Substitutions in a nanobody directed at an iron-molybdenum cofactor biosynthesis protein

The target is an iron-molybdenum cofactor biosynthesis protein from a candidate division WOR-3 bacterium. The site comprises β-strands, an adjacent loop and part of a helix. All structures and outcomes here come from structure prediction, and no binding has been measured.

Target sequence: MIKKIATASEDGKVLSSHFGRAKGFVIIEVENSEIKSISFVPNSEPCGNHECDEYHGEHHSRGSKHERILKNLEGVDIVIAGGMGGAIYEELKRAGKQVFITDQRDIMEAIKLLLEGKLDNLEELLH

Starting nanobody (VHH) sequence: QVQLVESGGGLVQPGRSLRLSCAASGYSDSGLLMAWYRQAPGKQRELVASIFGETLKYYADSVKGRFTISRDNGKNTVYLQMNSLKPEDTAVYYCNVNGGQYWGQGTQVTVSS

Predicted structure:
């Protein structure tokens, strides 16, 4: 079956330690250990009132940001990250996703370990 | 303003090669996922190849083994090396950055005897 894996990276090589604050998410579809597609979903917020004015500092709440992330990751089965906040971690799990927080540097190595059933979840890396 | 400029297309005989280039400008963030699509007359635009960072590459089955996607890490530029071209590769080729909605005019590739 096809599995959808989401992750984030600032440089395209290393897993992001700040998943919830990443500029966007790479979605990798895997079937029988073969990559079937790679796509990107930006993590930008819409400017609903046309005033993204930093003078007042009120552009979104934490809950609104997490709702956007969950919407952007709809259909994703697995999340791999180098770190994330505890709140978004729990929200992803409550949404039925498997979440792996790992100290692996390389995205491809993390995916390989995941597919072999050898990727550990290291909750001590949560922020 | 995001701008995508594809180049390198042309008319070639079957079995020959072409190298496509795409320059992306106007991005506030670097393009982490870059891709090539193509659209033949009367058909839907289809994904040909994509690259995330330097190492995560995808190719459609129809081009696997013949096409190579690459990118210049110091620039928002993506390339498509197209070898062993076939008439069915005839299409307008477009690049795309981060799955965005911006498209350039594309570059025409015509493979004909």
């Amino acid at each position: 079956m096809i599995k959808k894996i989401a992750t984030a990276s600032e440089d395209g090589k290393v897993l992001s330690s700040h998943f919830g604050r990443a500029k966007g998410f790479v979605i990798i579809e895997v079937e029988n250990s073969e990559i079937k597609s790679i796509s990107f979903v930006p993590n930008s917020e819409p400017c609903g009132n046309h005033e993204c004015d930093e003078y007042h500092g009120e552009h979104h709440s934490r809950g609104s940001k997490h709702e956007r992330i969950l919407k952007n990751l709809e259909g994703v089965d697995i999340v791999i990250a180098g770190g994330m906040g505890g709140a978004i971690y729990e929200e992803l799990k409550r949404a039925g996703k498997q979440v792996f927080i790992t100290d692996q540097r390389d995205i491809m190595e993390a995916i390989k370990l995941l597919l072999e059933g050898k990727l550990d979840n290291l909750e001590e890396l949560l922020h | 303003q995001v701008q995508l400029v594809e180049s390198g297309g042309g008319l070639v005989q079957p079995g020959r090669s072409l190298r496509l280039s795409c320059a992306a400008s106007g991005y506030s963030d670097s393009g982490l996922l870059m891709a090539w699509y193509r659209q033949a007359p009367g058909k839907q635009r289809e994904l040909v190849a994509s690259i995330f960072g330097e190492t995560l590459k995808y190719y459609a089955d129809s081009v696997k083994g013949r096409f190579t996607i690459s990118r210049d890490n110091g620039k928002n530029t993506v390339y498509l090396q197209m070898n062993s071209l076939k008439p069915e590769d005839t299409a307008v080729y477009y690049c795309n950055v981060n799955g965005g909605q911006y498209w350039g005019q594309g570059t025409q590739v015509t493979v004909s005897s």

Residues are numbered sequentially along each chain, not by an antibody scheme. In the starting model, binder Leu33 lies against target strand residues Ile38 to Phe40, and binder Phe52 meets target Ser9, Gly12 and Val26. Each mutant is made from and compared with the best design so far, called the template.

Should G53Y/Y58A be made in CDR2, recognition of the target is predicted to improve. Binder Gly53 only grazes target Gly12, whereas Tyr53 covers the loop from Glu10 to Gly12 and hydrogen-bonds to the Glu10 backbone. Binder Ala58 keeps the old tyrosine's contacts with target Ser37 and Ile38 but loses Lys36. Elsewhere, binder Thr55 gains a hydrogen bond to the target Gly12 backbone, and binder Asp61 a salt bridge with target Lys36. Binder Lys64, however, approaches that same lysine, and binder Asp29 stops packing against target Lys23. Better loop coverage may explain the gain, but neither substitution is isolated here. This mutant becomes the template.

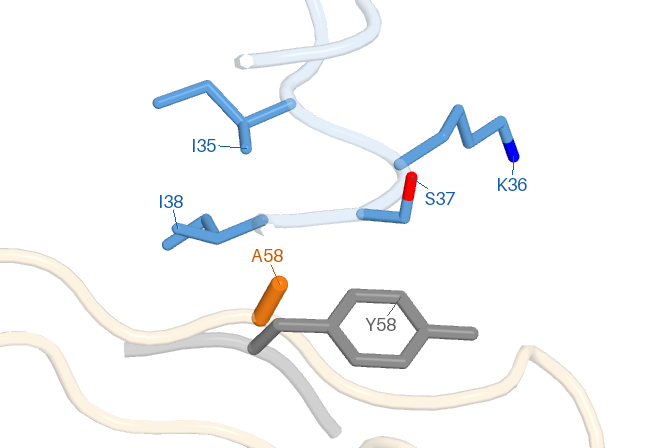
Y58A beside target Ile35 to Ile38, with the old side chain gray, the new one orange and target residues blue. Throughout, dashed lines are the polar contacts of just the one model drawn; the description keeps to bonds found in a majority of the models.

Y53D likely disfavors complex formation strongly. Binder Tyr53 rests on the target loop, but the aspartate mutant cannot be placed reliably. A short carboxylate presumably covers less surface and is repelled by target Glu10 and Asp11.

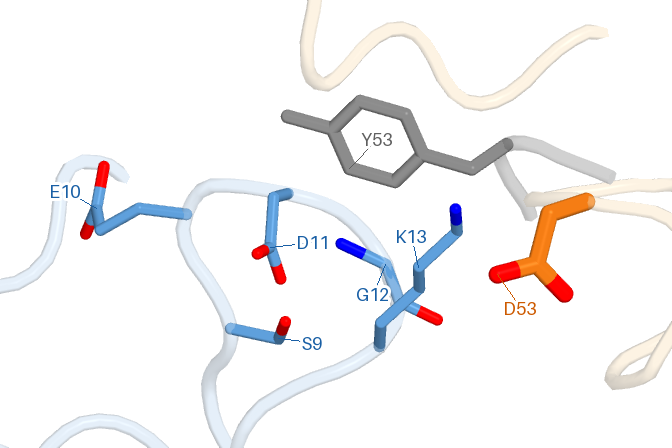
Y53D laid onto the template pose, beside target Ser9 to Lys13.

Following L56K, the binder is expected to bind much less tightly. Binder Leu56, in CDR2, contacts target Ile28 and Met108, and the lysine mutant has no dependable binding mode. The probable cost is a charge brought into a nonpolar patch.

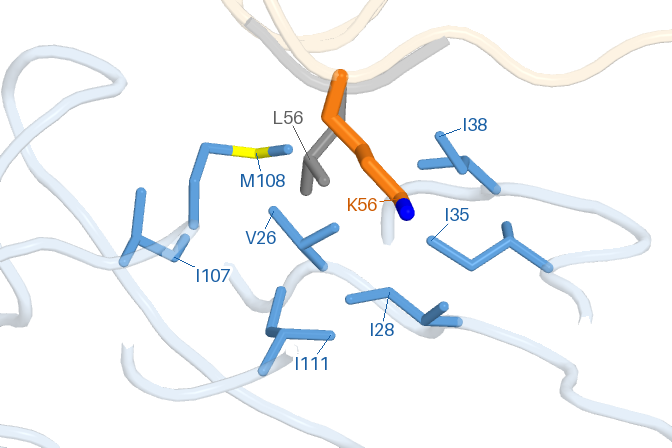
L56K laid onto the template pose, near target Val26, Ile28, Ile107 and Met108.

Should S50G be made in CDR2, predicted recognition improves greatly. Both serine and glycine make only marginal contact with target Ile38, but the nanobody shifts. Its framework Tyr37 now meets target Ser37 and hydrogen-bonds to the Ile38 backbone, while its Leu47 reaches target Ile35. Binder Ala58 leaves the strand, and binder Asp61 loses its salt bridge. Removing the side chain may let the framework settle against the strand. S50G joins G53Y/Y58A in the template.

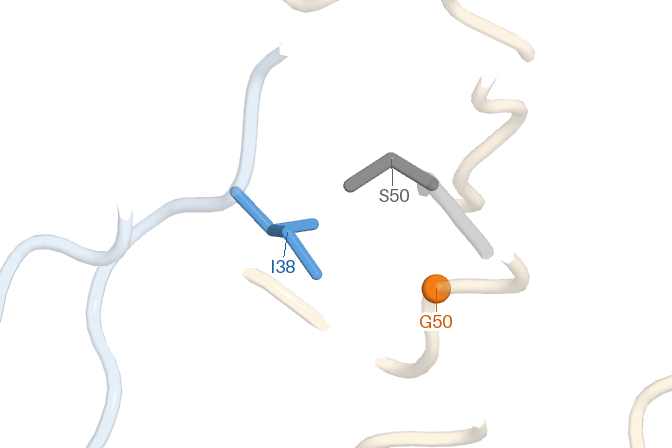
S50G beside target Ile38.

L33F, in CDR1, likely disfavors complex formation to a large degree. Binder Leu33 sits among target Val26, Ile38, Ser39 and Phe40, and with phenylalanine the docking becomes uncertain. The patch is largely hydrophobic, but a rigid ring may be too bulky for it.

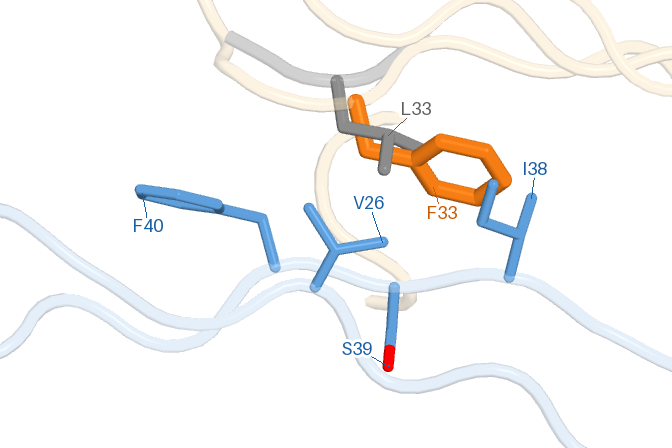
L33F laid onto the template pose, with target Val26 and Ile38 to Phe40.

Following F52V/Y53E, binding is predicted to be much weaker. In the template, binder Phe52 contacts target Val26 and Phe40, and binder Tyr53 contacts target Glu10 and Asp11. The mutant yields no trustworthy complex. Valine may leave a gap and glutamate may repel the acidic loop, but their effects cannot be separated.

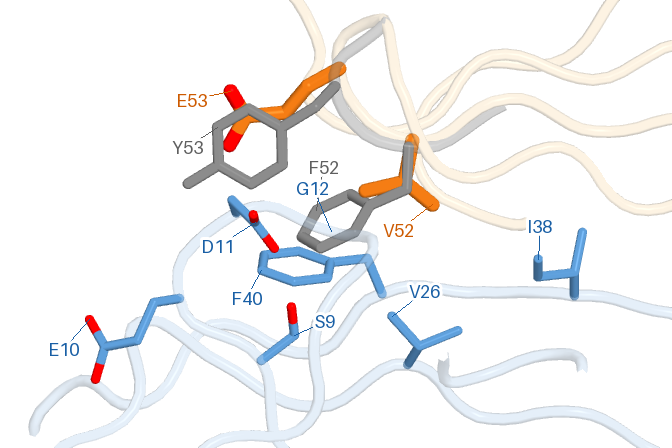
F52V/Y53E with target Ser9 to Gly12, Val26, Ile38 and Phe40.

Should N98G be made in CDR3, recognition is expected to deteriorate sharply. Binder Asn98 lies against target Phe40, and their backbones share a hydrogen bond. Glycine keeps only a glancing contact. Although glycine has the backbone atoms for that bond, the asparagine side chain may be needed to hold them in place.

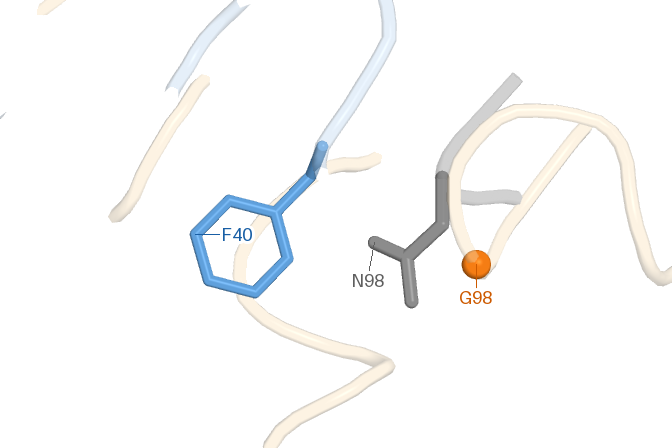
N98G beside target Phe40.

Y53S likely disfavors complex formation markedly. Binder Tyr53 supplies both packing and a hydrogen bond at the target loop, and the serine mutant has no well-defined placement. Serine retains a hydroxyl and adds no charge, which suggests that the ring's reach and surface matter.

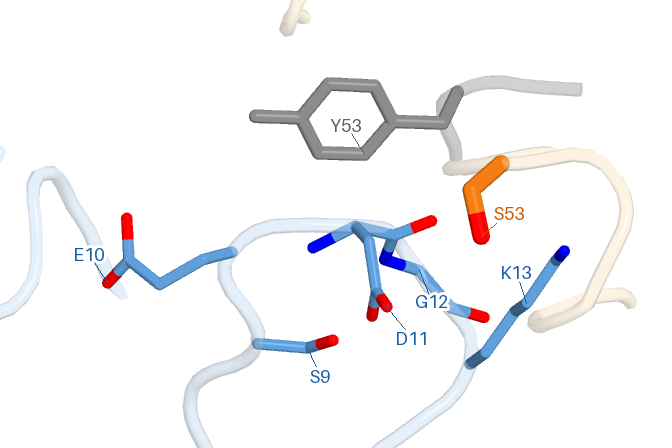
Y53S laid onto the template pose, beside target Ser9 to Lys13.

Following F52Y, the binder is predicted to hold the target far less tightly. Tyrosine keeps the contacts with target Val26 and Phe40, adds Gly12 and hydrogen-bonds to the Ser9 backbone. Binder Tyr37, however, loses its contact with target Ser37 and its bond to Ile38. Accommodating the hydroxyl may draw the framework off the strand, so that a local gain costs more elsewhere.

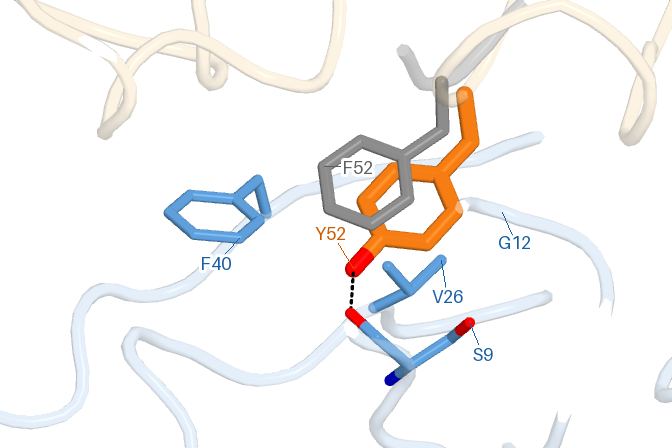
F52Y with target Ser9, Gly12, Val26 and Phe40.

Should G50V be made, modelled recognition deteriorates severely. Binder Gly50 scarcely reaches target Ile38, and the valine mutant does not dock convincingly. Since serine also fares much worse than glycine, this position appears to leave little room for a side chain.

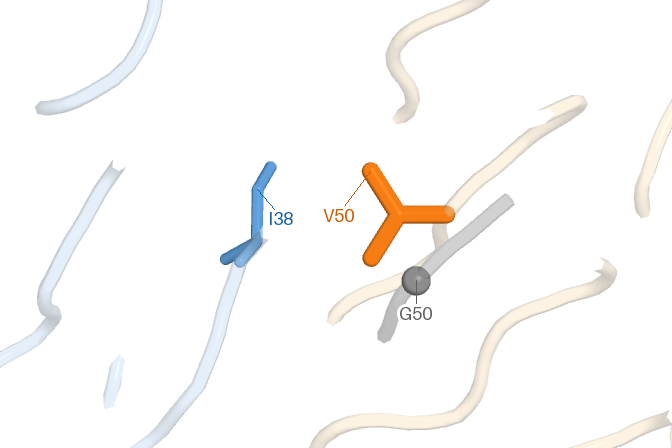
G50V beside target Ile38.

N98Q likely disfavors complex formation heavily. Binder Asn98 pairs with target Phe40, whereas the glutamine mutant's position is unresolved. The amide is conserved, so one extra methylene may be enough to spoil the fit.

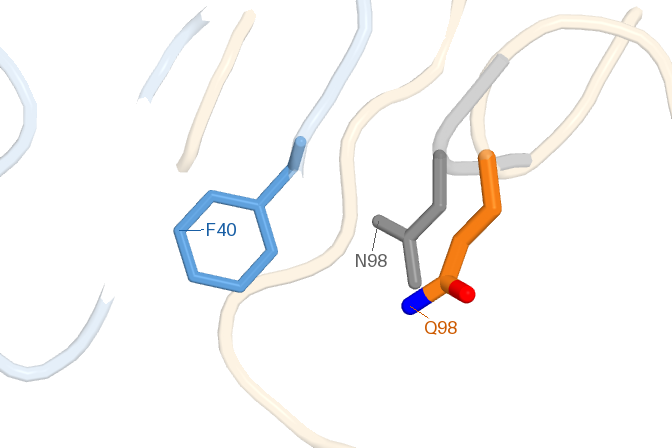
N98Q beside target Phe40.

Following G31I/Y53S, computed binding is much weaker. Binder Gly31, in CDR1, brushes target Phe40, but isoleucine finds no stable partner. Binder Ser53 only skims target Gly12, giving up the tyrosine's hold on Glu10 and Asp11. The nanobody moves, and its Asp29 forms a salt bridge with target Lys23, its Ser30 bonds to the target Glu10 backbone, and its Leu32 meets target Asp11. These gains apparently do not offset the losses, which include binder Tyr37 on the strand and binder Leu47 on target Ile35. Y53S is already damaging alone, and G31I does not rescue it.

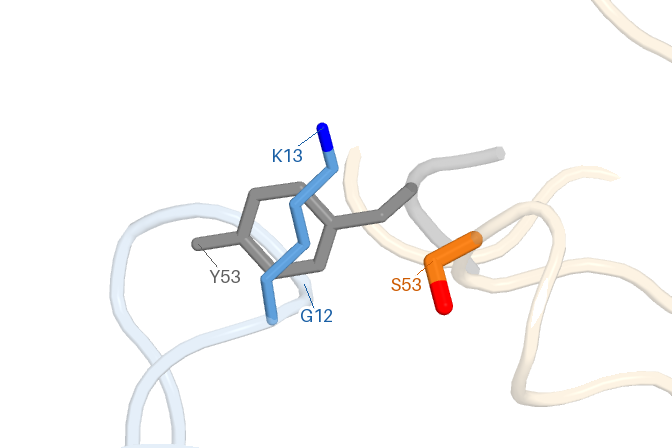
Y53S near target Gly12 and Lys13, with the template laid onto the new pose.

Should Y53S/N98D be made, recognition is predicted to deteriorate greatly. The substitutions replace the binder residues that hydrogen-bond to target Glu10 and Phe40, and no reliable arrangement emerges. Y53S could account for the loss by itself, leaving the effect of N98D unknown.

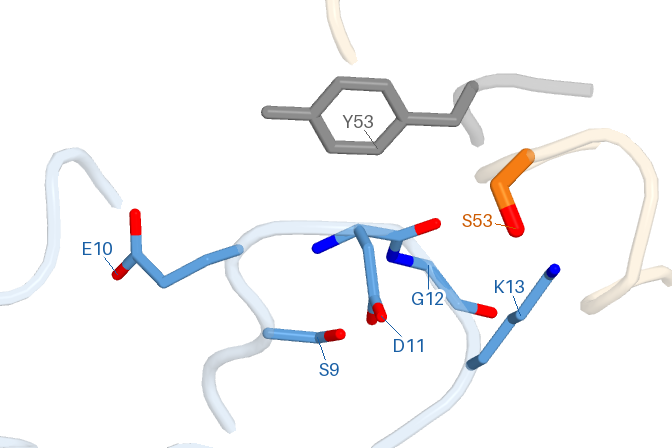
Y53S from the double mutant laid onto the template pose, beside target Ser9 to Lys13.

L33M likely disfavors complex formation substantially. Methionine contacts target Val26, Ile38, Ser39 and Phe40 just as leucine does, and only the packing of binder Thr55 against target Lys13 disappears. The contacts do not explain so large an effect.

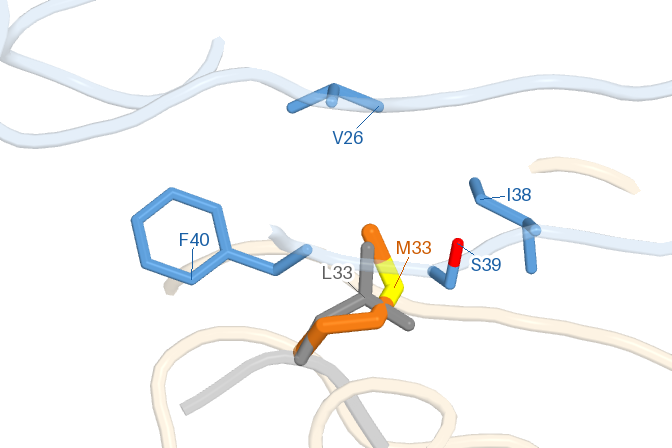
L33M with target Val26 and Ile38 to Phe40.

Following Y53N/N98D, the binder is expected to bind far less tightly. The template's contacts at target Glu10, Asp11 and Phe40 give way to an uncertain complex. Asparagine may be too short to cover the loop, and aspartate puts a charge beside a nonpolar ring, but neither is tested alone.

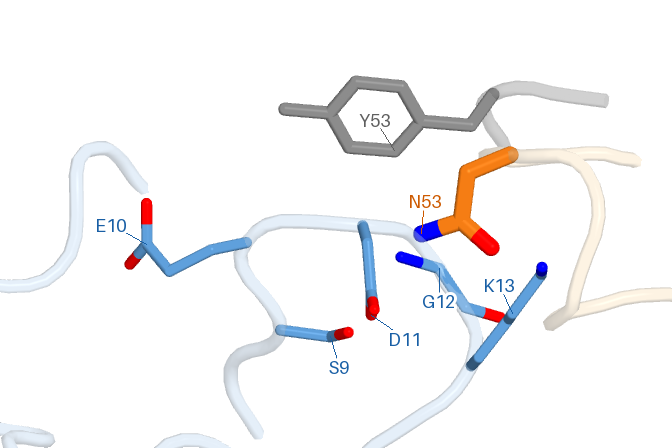
Y53N from the double mutant laid onto the template pose, beside target Ser9 to Lys13.

Should F52D be made, predicted recognition deteriorates steeply. Binder Phe52 lies against target Val26 and Phe40, and the aspartate mutant has no credible placement. A small, charged side chain is probably a poor match for this hydrophobic surface.

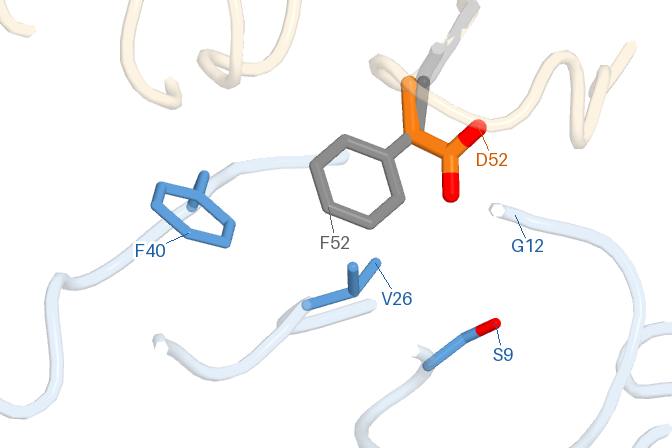
F52D laid onto the template pose, with target Ser9, Gly12, Val26 and Phe40.

The best design overall carries S50G/G53Y/Y58A. It is predicted to bind much better than the starting nanobody, with moderate confidence in the modelled interface.

Final sequence: QVQLVESGGGLVQPGRSLRLSCAASGYSDSGLLMAWYRQAPGKQRELVAGIFYETLKAYADSVKGRFTISRDNGKNTVYLQMNSLKPEDTAVYYCNVNGGQYWGQGTQVTVSS

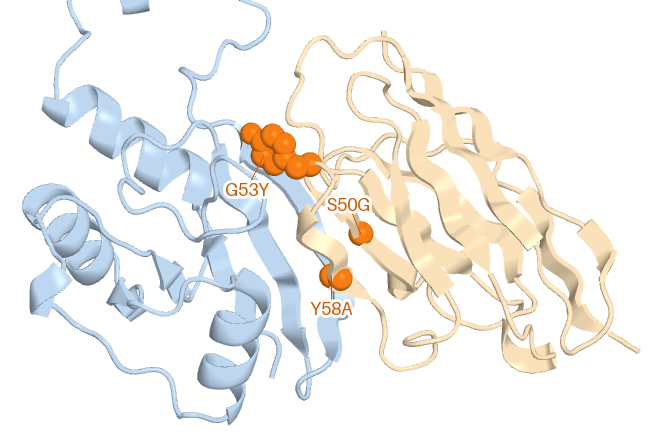
The final complex, with the target pale blue, the binder pale orange and side chains that differ from the start as orange spheres.

The predictions favor a binder that engages the target's strand and loop together. At the hydrophobic center, they prefer binder Leu33 and Phe52 against target Val26 and Phe40. Binder Leu56 supplies a nonpolar side chain for target Val26, Ile107 and Met108, and a backbone hydrogen bond to Gly12. At the acidic loop, they favor tyrosine at binder position 53, with Thr55 alongside, both bonding to the target backbone. Along the strand, binder Tyr37, Leu47 and Asn98 carry the interface, with glycine at position 50 apparently making room for the framework.

The models argue against charge at binder positions 52 and 56, short or acidic residues at 53, and a side chain at 50 or its removal at 98. Even the conservative substitutions L33M, L33F, F52Y and N98Q are strongly disfavored, suggesting that this site selects for shape as well as chemical class.